The target is a TetR/AcrR family transcriptional regulator from Streptomycetaceae.

Target sequence: MTPRPYRTGQRQAAATEQTRTKILTAAGELLTGEKGPGAFSMEAVARQAGVARMTVYYQFESRTGLLESLFDDLAARGGMGGVRDVFASATDARTALAKFIAVFAGFYSSARTALRRLRGLAVIDADLEETLRHRGERRRVGLRTLIDRLTAETGAETTPDERDELCLMLFTLTSFETFDLLCEPGSSTEQAASRMERMVFVLLDEWLPAHT

Starting minibinder sequence: EDEDEDEEEELIEELIDEIYEAAVRIIKRRRRNGNDAEASRLEYLMQSGLDESEAEQFRALLRMLKADGGDDSDVIDLIERYLELARRRRRRQ

The predicted pose of the binder on its target:
């Protein structure tokens, strides 16, 4: 039996994607492991993934690049693709907002330990802090879009500045930090999600009459 | 004294990270500029060099960068600082 020669770029691309997946899996396991975030290092990730250390840098360019990709992988696995469906559906803005909150709460629930530790690392890593902040701006844009739709649908007479203020309040109430605070000892992440939704709609139900 | 050694080990790891990151940047730049042979040589050096120590790998990188005559003085400085700290660590054994 003669060994076959290596195939072209399709096998190379598949092997590269398998390598990226191994590295991201190892990074996620180290980040969330029982030893805490101190077990996370580029050397430890490479060792656990079974790759040379240079391979990790080649795939992700930097420590921050790896952590950025890990955040995006956690978000994808946590159902953040559902945000696209929220804006693609032909539903009213209030229902869309409820779905929007549910998608973020689902993500926060699925990745709670990892998100806590990424934010801990961001305290001492300015590039990571900026990456996480930039990711949060996507949520702010989505909220502003929903607020603009909601005020148009209800006939509320608002200025752009007033909608910005509501957006800031909803951005705060739908943040991971708020979700994490809502996860009291002895309660579930489902209860935290319910509390988050309630807080948003209590605020909104007070705000809309004041502007109608 | 023990706190000084811990700080030095943290600095060494930071330099190692910075050197790997710079090597990736240099490889990508050389490919963009059409210097594929030099990029592949650097890539080979960083992936399959001497497995015994990073110091030997980084010495080889240092020699390559100095021979090229490019504007890589910041990376050269990082490697030289790493090699000095690695030499001091070895002497303390």
């Amino acid at each position: 039996m003669t060994p076959r020669p290596y195939r072209t770029g399709q096998r190379q691309a598949a092997a590269t994607e398998q390598t990226r997946t191994k590295i991201l899996t190892a990074a996620g396991e180290l980040l969330t492991g029982e030893k805490g975030p101190g077990a996370f290092s580029m050397e430890a990730v490479a060792r656990q993934a079974g790759v040379a250390r240079m391979t990790v840098y080649y795939q992700f360019e930097s420590r921050t690049g790896l952590l950025e990709s890990l955040f995006d992988d956690l978000a994808a696995r946590g159902g953040m693709g559902g945000v696209r469906d929220v804006f693609a559906s032909a539903t009213d803005a209030r229902t869309a907002l409820a779905k929007f909150i549910a998608v973020f709460a689902g993500f926060y629930s699925s990745a709670r330990t990892a998100l806590r530790r990424l934010r801990g690392l961001a305290v001492i890593d300015a590039d990571l802090e900026e990456t996480l902040r930039h990711r949060g701006e996507r949520r702010r844009v989505g909220l502003r879009t929903l607020i603009d739709r909601l005020t148009a649908e209800t006939g509320a007479e608002t200025t752009p500045d007033e909608r910005d203020e509501l957006c800031l309040m909803l951005f705060t109430l739908t943040s991971f930090e708020t979700f994490d605070l809502l996860c009291e000892p002895g309660s579930s992440t489902e209860q935290a999600a319910s509390r988050m939704e309630r807080m948003v709609f209590v605020l909104l139900d007070e705000w809309l009459p004041a502007h109608t | 004294e023990d706190e000084d050694e811990d700080e030095e080990e943290e600095l060494i790891e930071e330099l190692i990270d910075e050197i790997y990151e710079a090597a990736v940047r240099i490889i990508k730049r050389r490919r963009r500029n059409g210097n594929d042979a030099e990029a592949s040589r650097l890539e080979y050096l960083m992936q399959s060099g001497l497995d015994e120590s990073e110091a030997e790998q980084f010495r080889a990188l240092l020699r390559m960068l100095k021979a090229d005559g490019g504007d890589d003085s910041d990376v050269i400085d990082l490697i030289e600082r790493y090699l000095e700290l690695a030499r001091r660590r070895r002497r303390r054994q």

All structures and binding outcomes described here were predicted by computation, and none was measured in an experiment.

## Round 1: Y20->M

The binder mutation Y20->M left the modelled interaction essentially unchanged, and the starting design remained the incumbent. Like tyrosine, methionine lay against target R53, M54 and Y57 from helix 1, while binder M46 picked up target Y58. A flexible hydrophobic side chain could apparently stand in for the ring.

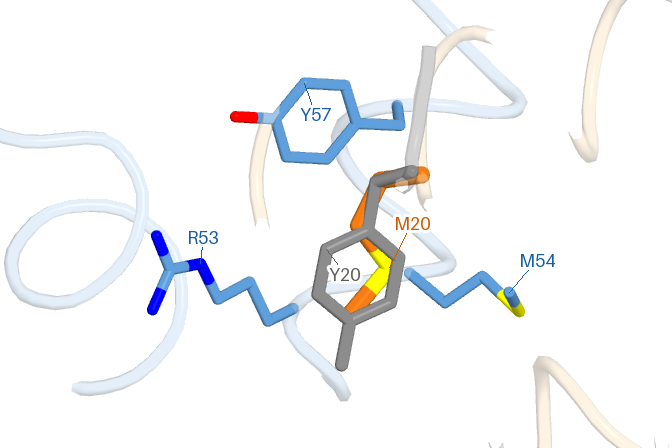
Y20->M beside target R53, M54 and Y57, with the old side chain gray, the new one orange and target residues blue. Here and below, any dashes link polar atoms that lie close in one sampled model; a bond that most other predictions lack is treated as absent in the text.

## Round 2: E21->Y, K28->I, R31->Q

Together, these helix 1 mutations were expected to reduce affinity and were dropped. Binder position 21 exchanged its packing against target Y57 and S62 for contact with E61. I28, being uncharged, lost the lysine's salt bridge to target E61, and position 31 only grazed target Y58 before and after. No single mutation could be blamed.

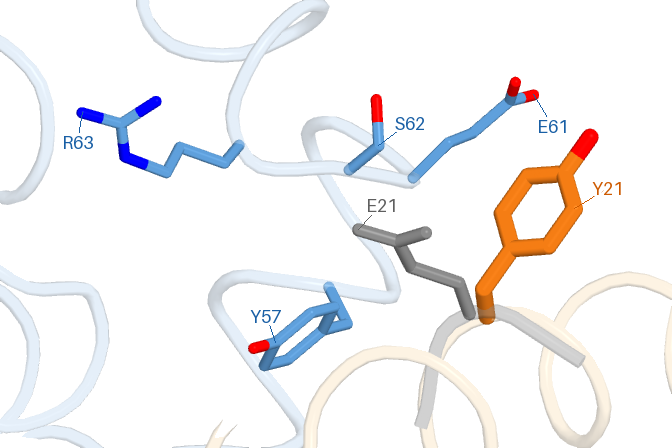
E21->Y with target Y57, E61, S62 and R63.

## Round 3: I16->Y

With I16->Y, the modelled interaction got weaker, and the incumbent stayed. The isoleucine, on helix 1, had only brushed target R53, and the variant could not be placed reliably. The larger ring may have been hard to accommodate.

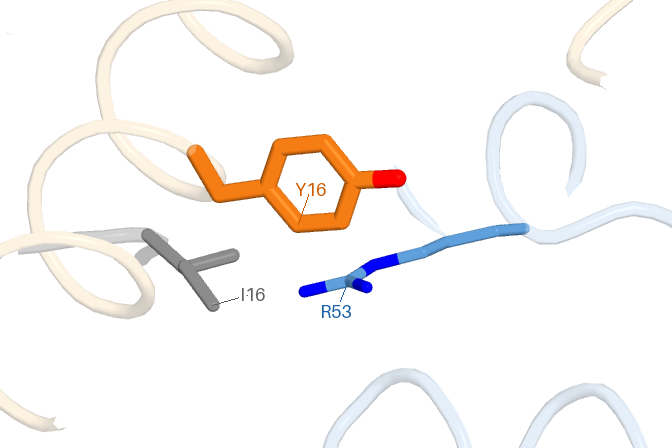
I16->Y next to target R53.

## Round 4: D17->W, A23->I, M46->W

This combination was expected to reduce affinity sharply and was discarded. Binder D17 had formed a salt bridge with target R53 and a hydrogen bond with Y57. Binder M46, on helix 2, had rested on target M54, which A23 just reached. The variant had no dependable pose, perhaps because of the added bulk or the lost charge.

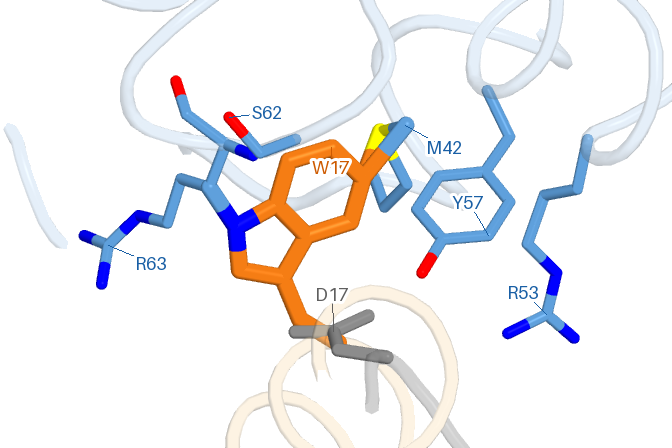
D17->W among target M42, R53, Y57, S62 and R63.

## Round 5: Y20->D, K28->N, M46->Q

The modelled interaction became much weaker with these mutations, and none was kept. Small or polar side chains replaced binder Y20 and M46, which had both covered target M54, and the charge pairing binder K28 with target E61 was removed. No convincing pose emerged, plausibly because the target's hydrophobic patch had lost its partners.

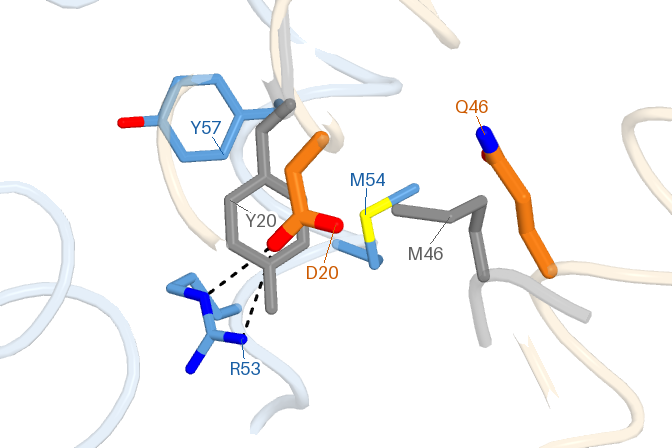
Y20->D and M46->Q with target R53, M54 and Y57.

## Round 6: Q47->R, L50->I, G70->Q

This set was expected to enhance affinity, and all three mutations passed into the new incumbent. On helix 2, Q47 had packed against target M54, and the longer arginine reached Y58 as well, a ring well suited to its flat, charged end. Binder loop positions 50 and 70 had no lasting target contact in either form. R47 offered the most visible explanation, but it was never tested alone.

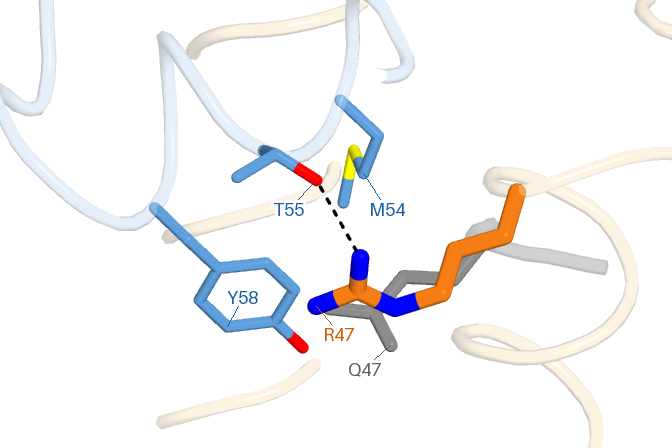
Q47->R with target M54, T55 and Y58.

## Round 7: I16->V, E21->F, R47->K

Predicted affinity held level with these mutations, so the incumbent stood. Binder F21 extended beyond target Y57 and S62 to M42, F60, E61 and R63, and V16 still only skimmed R53. Binder K47 kept target M54 but lost Y58, and binder E13 lost its salt bridge to R53. Gains and losses may have cancelled.

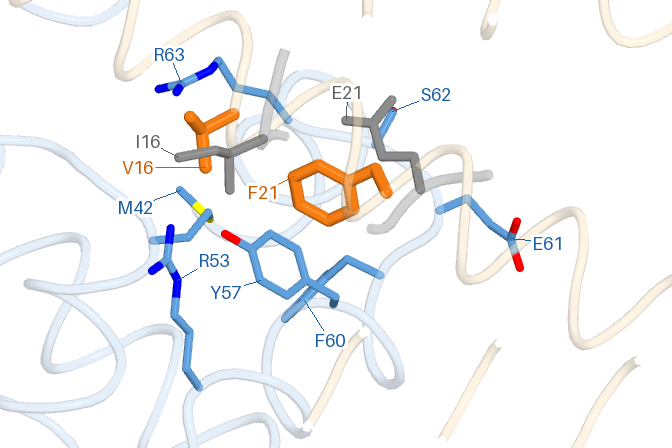
E21->F and I16->V with target residues including M42, R53, Y57 and F60.

## Round 8: I16->Y

Made on the new incumbent, I16->Y was expected to reduce affinity greatly and was rejected. A light touch on target R53 again gave way to an uncertain pose. Since valine had been tolerated in round 7, albeit with other mutations, size seemed a likely cause.

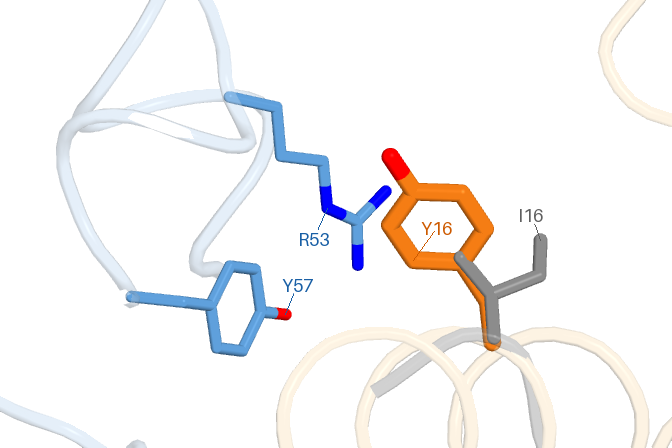
I16->Y laid onto the earlier design's pose, with target R53 and Y57.

## Round 9: E21->D

The mutation E21->D made the modelled interaction far weaker and was not retained. Glutamate had lain against target Y57 and S62, whereas the aspartate variant gave no trustworthy pose. Aspartate keeps the charge but offers less carbon for packing and favors helices less, either of which could have mattered.

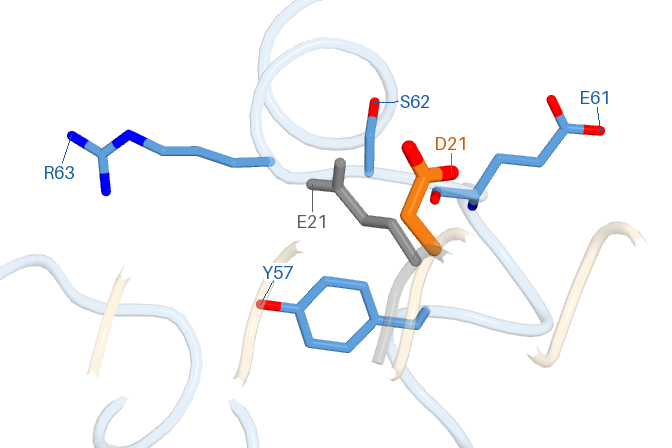
E21->D with target Y57, E61, S62 and R63.

## Round 10: E21->I

No real change in predicted affinity followed E21->I, and the incumbent kept its place. Isoleucine preserved the packing against target Y57 and S62, suggesting that this position supplied surface more than charge. The salt bridge from binder K28 to target E61 disappeared at no evident net cost.

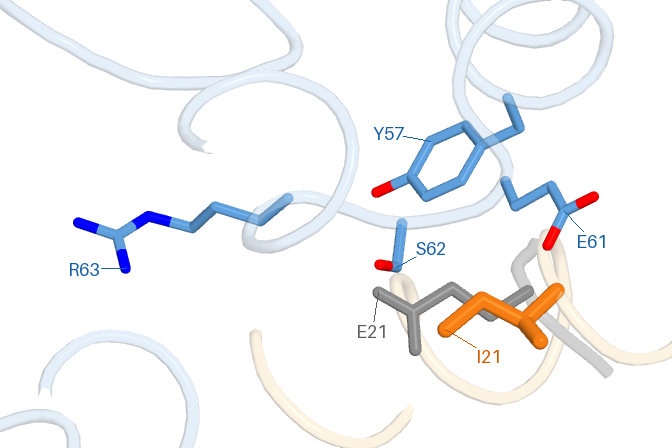
E21->I with target Y57, E61, S62 and R63.

## Round 11: D17->T

The modelled interaction weakened with D17->T, which was set aside. Threonine still hydrogen-bonded to target Y57 but could not form the salt bridge with R53, so the charge probably mattered. Binder E21 also lost target S62 and binder R47 lost M54, although binder I50 gained target V51.

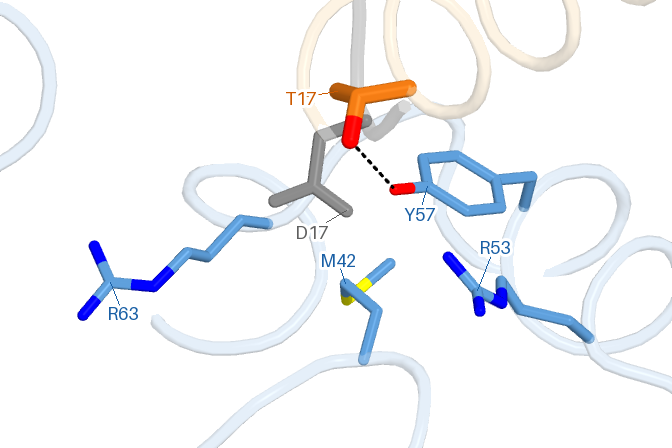
D17->T with target M42, R53, Y57 and R63.

## Round 12: I16->Q, Y20->V, E21->I

These mutations were expected to reduce affinity substantially and went no further. Binder Q16 packed against target R53, and V20 kept the tyrosine's neighbors, but I21 lost target S62 and binder E13 lost its salt bridge to R53. Because E21->I alone had been neutral, suspicion fell on the other two. Valine may have touched the same residues without filling the space.

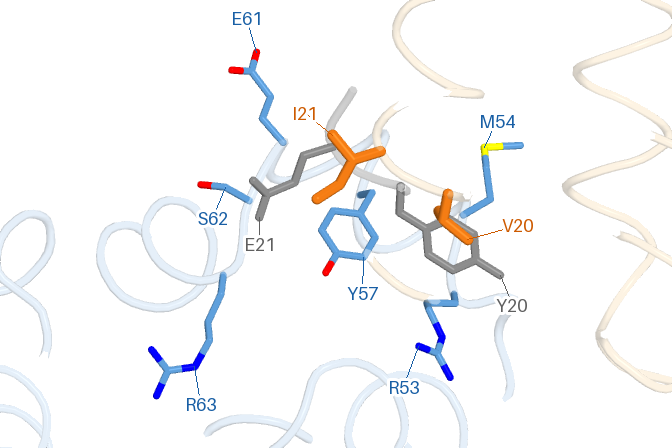
Y20->V and E21->I with target residues including R53, M54, Y57 and S62.

## Round 13: Q57->F

The modelled interaction got stronger with Q57->F, which was carried forward as the incumbent. This helix 3 glutamine had made no steady contact, but phenylalanine settled against target M54, presumably because an aromatic face suits methionine's nonpolar, sulfur-containing chain. Binder V24 and R47 let go of M54, while binder I16, D17 and V24 gained packing against target R53, Y57 and E61, respectively.

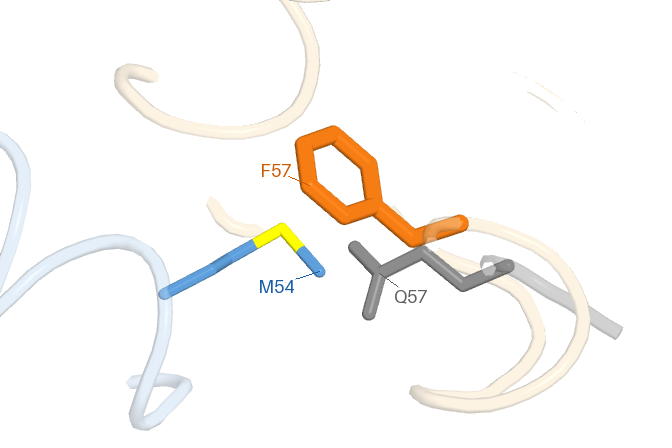
Q57->F and target M54, with the old binder laid onto the new pose.

## Round 14: I16->Y, Y20->M, I26->V

This trio was expected to reduce affinity markedly, leaving the incumbent in place. Binder Y16 packed against target R53, as isoleucine had, while M20 kept M54 and Y57 but lost R53. Binder position 26 stayed clear of the target. The earlier rounds pointed toward Y16, though these contacts did little to explain so large a drop.

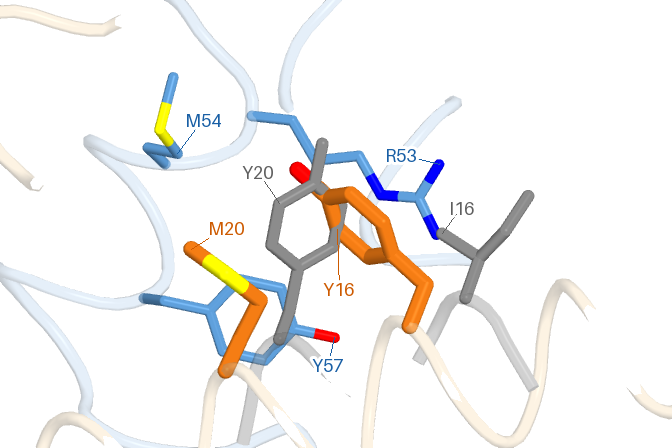
Y20->M and I16->Y with target R53, M54 and Y57.

## Round 15: I16->Y

On its own, I16->Y again made the modelled interaction much weaker and was dropped. Tyrosine reached past target R53 to pack against M54 and hydrogen-bond to its backbone, and the binder shifted. Binder I19 gained target M54, and Y20 and I27 gained Y58, but binder D17 lost its hold on both R53 and Y57. The new contacts apparently could not replace that anchor.

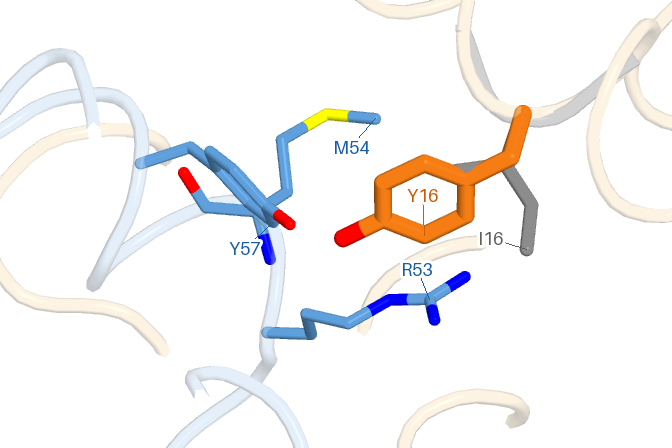
I16->Y with target R53, M54 and Y57, the old binder laid onto the new pose.

## Round 16: Y20->M, R47->F, E54->K

These mutations were expected to reduce affinity steeply and were not adopted. Binder Y20 had covered target R53, M54 and Y57, R47 had leaned on Y58, and E54, on helix 3, had formed a salt bridge with R53. The variant found no reliable pose. Repulsion between the new lysine and target R53 was a plausible cause, though not an isolated one.

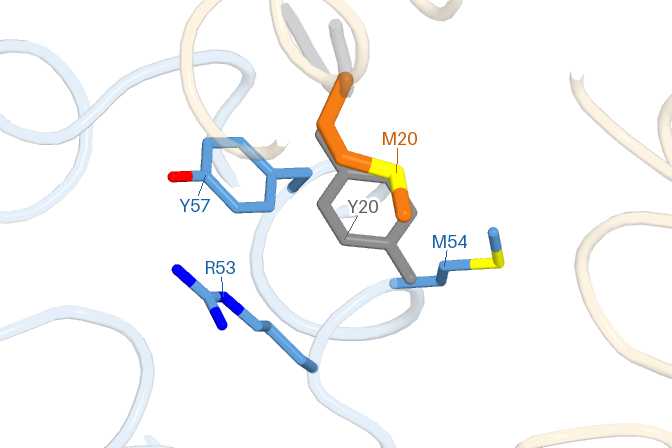
Y20->M with target R53, M54 and Y57.

## Round 17: M46->Q

The modelled interaction became far weaker with M46->Q, so methionine stayed. It had packed against target M54 and Y58, with a backbone hydrogen bond to T55, and glutamine kept only M54. Binder R47 also lost Y58, and V24 traded target E61 for M54. As the two side chains are similar in length, the polar amide was the likely misfit.

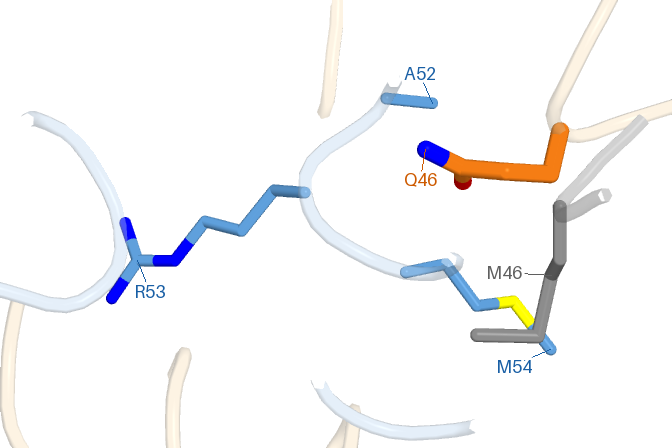
M46->Q with target A52, R53 and M54, the old binder laid onto the new pose.

## Round 18: E84->R

Predicted affinity was about the same after E84->R, and the incumbent was retained. Neither side chain at this helix 4 position engaged the target, which probably explained why reversing the charge mattered so little.

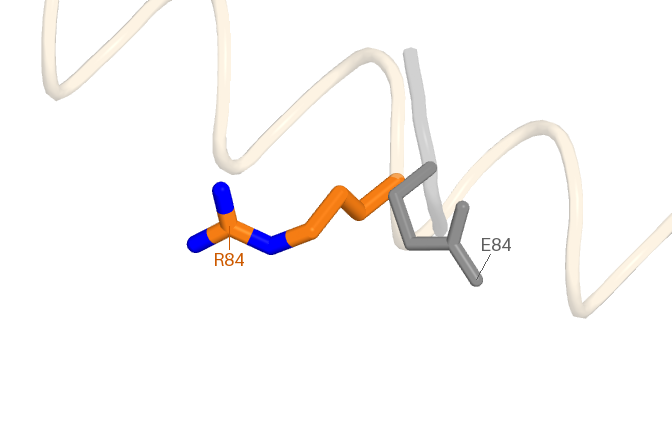
E84->R, with no target residue close enough to be drawn.

## The final design

The best design came from round 13 and carried Q47->R, L50->I, G70->Q and Q57->F. Its interface was modelled with confidence, and it was expected to bind far more strongly than the start.

Final sequence: EDEDEDEEEELIEELIDEIYEAAVRIIKRRRRNGNDAEASRLEYLMRSGIDESEAEFFRALLRMLKADGQDDSDVIDLIERYLELARRRRRRQ

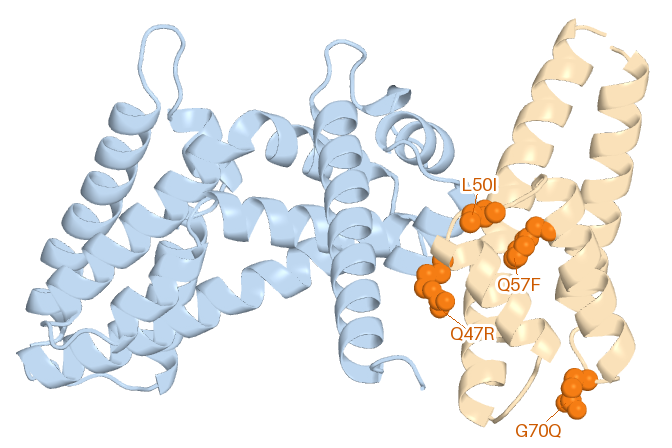
The whole final complex, with the target pale blue, the binder pale orange and side chains that differ from the start as orange spheres.

## What the target wanted

The predictions favored a nonpolar cover over target M54, Y57 and Y58. On the binder, this meant methionine at 46, phenylalanine at 57 and a sizeable hydrophobic residue at 20, either tyrosine or, in the starting design, methionine. Binder V24 and R47 extended that cover, though the benefit of R47 was never isolated. Position 21 accepted glutamate or isoleucine against target Y57 and S62.

Target R53 was best met with acidic side chains, supplied by binder E13, D17 and E54. The evidence was clearest for D17, which also hydrogen-bonded to target Y57. The salt bridge between binder K28 and target E61 seemed less essential.

The predictions argued against tyrosine at binder position 16, aspartate at 21, glutamine at 46 and removing the charge at 17. Less directly, they disfavored a small residue at 20 and a positive charge at 54. Extra contacts were not favored when they came at the expense of D17's hold on target R53 and Y57.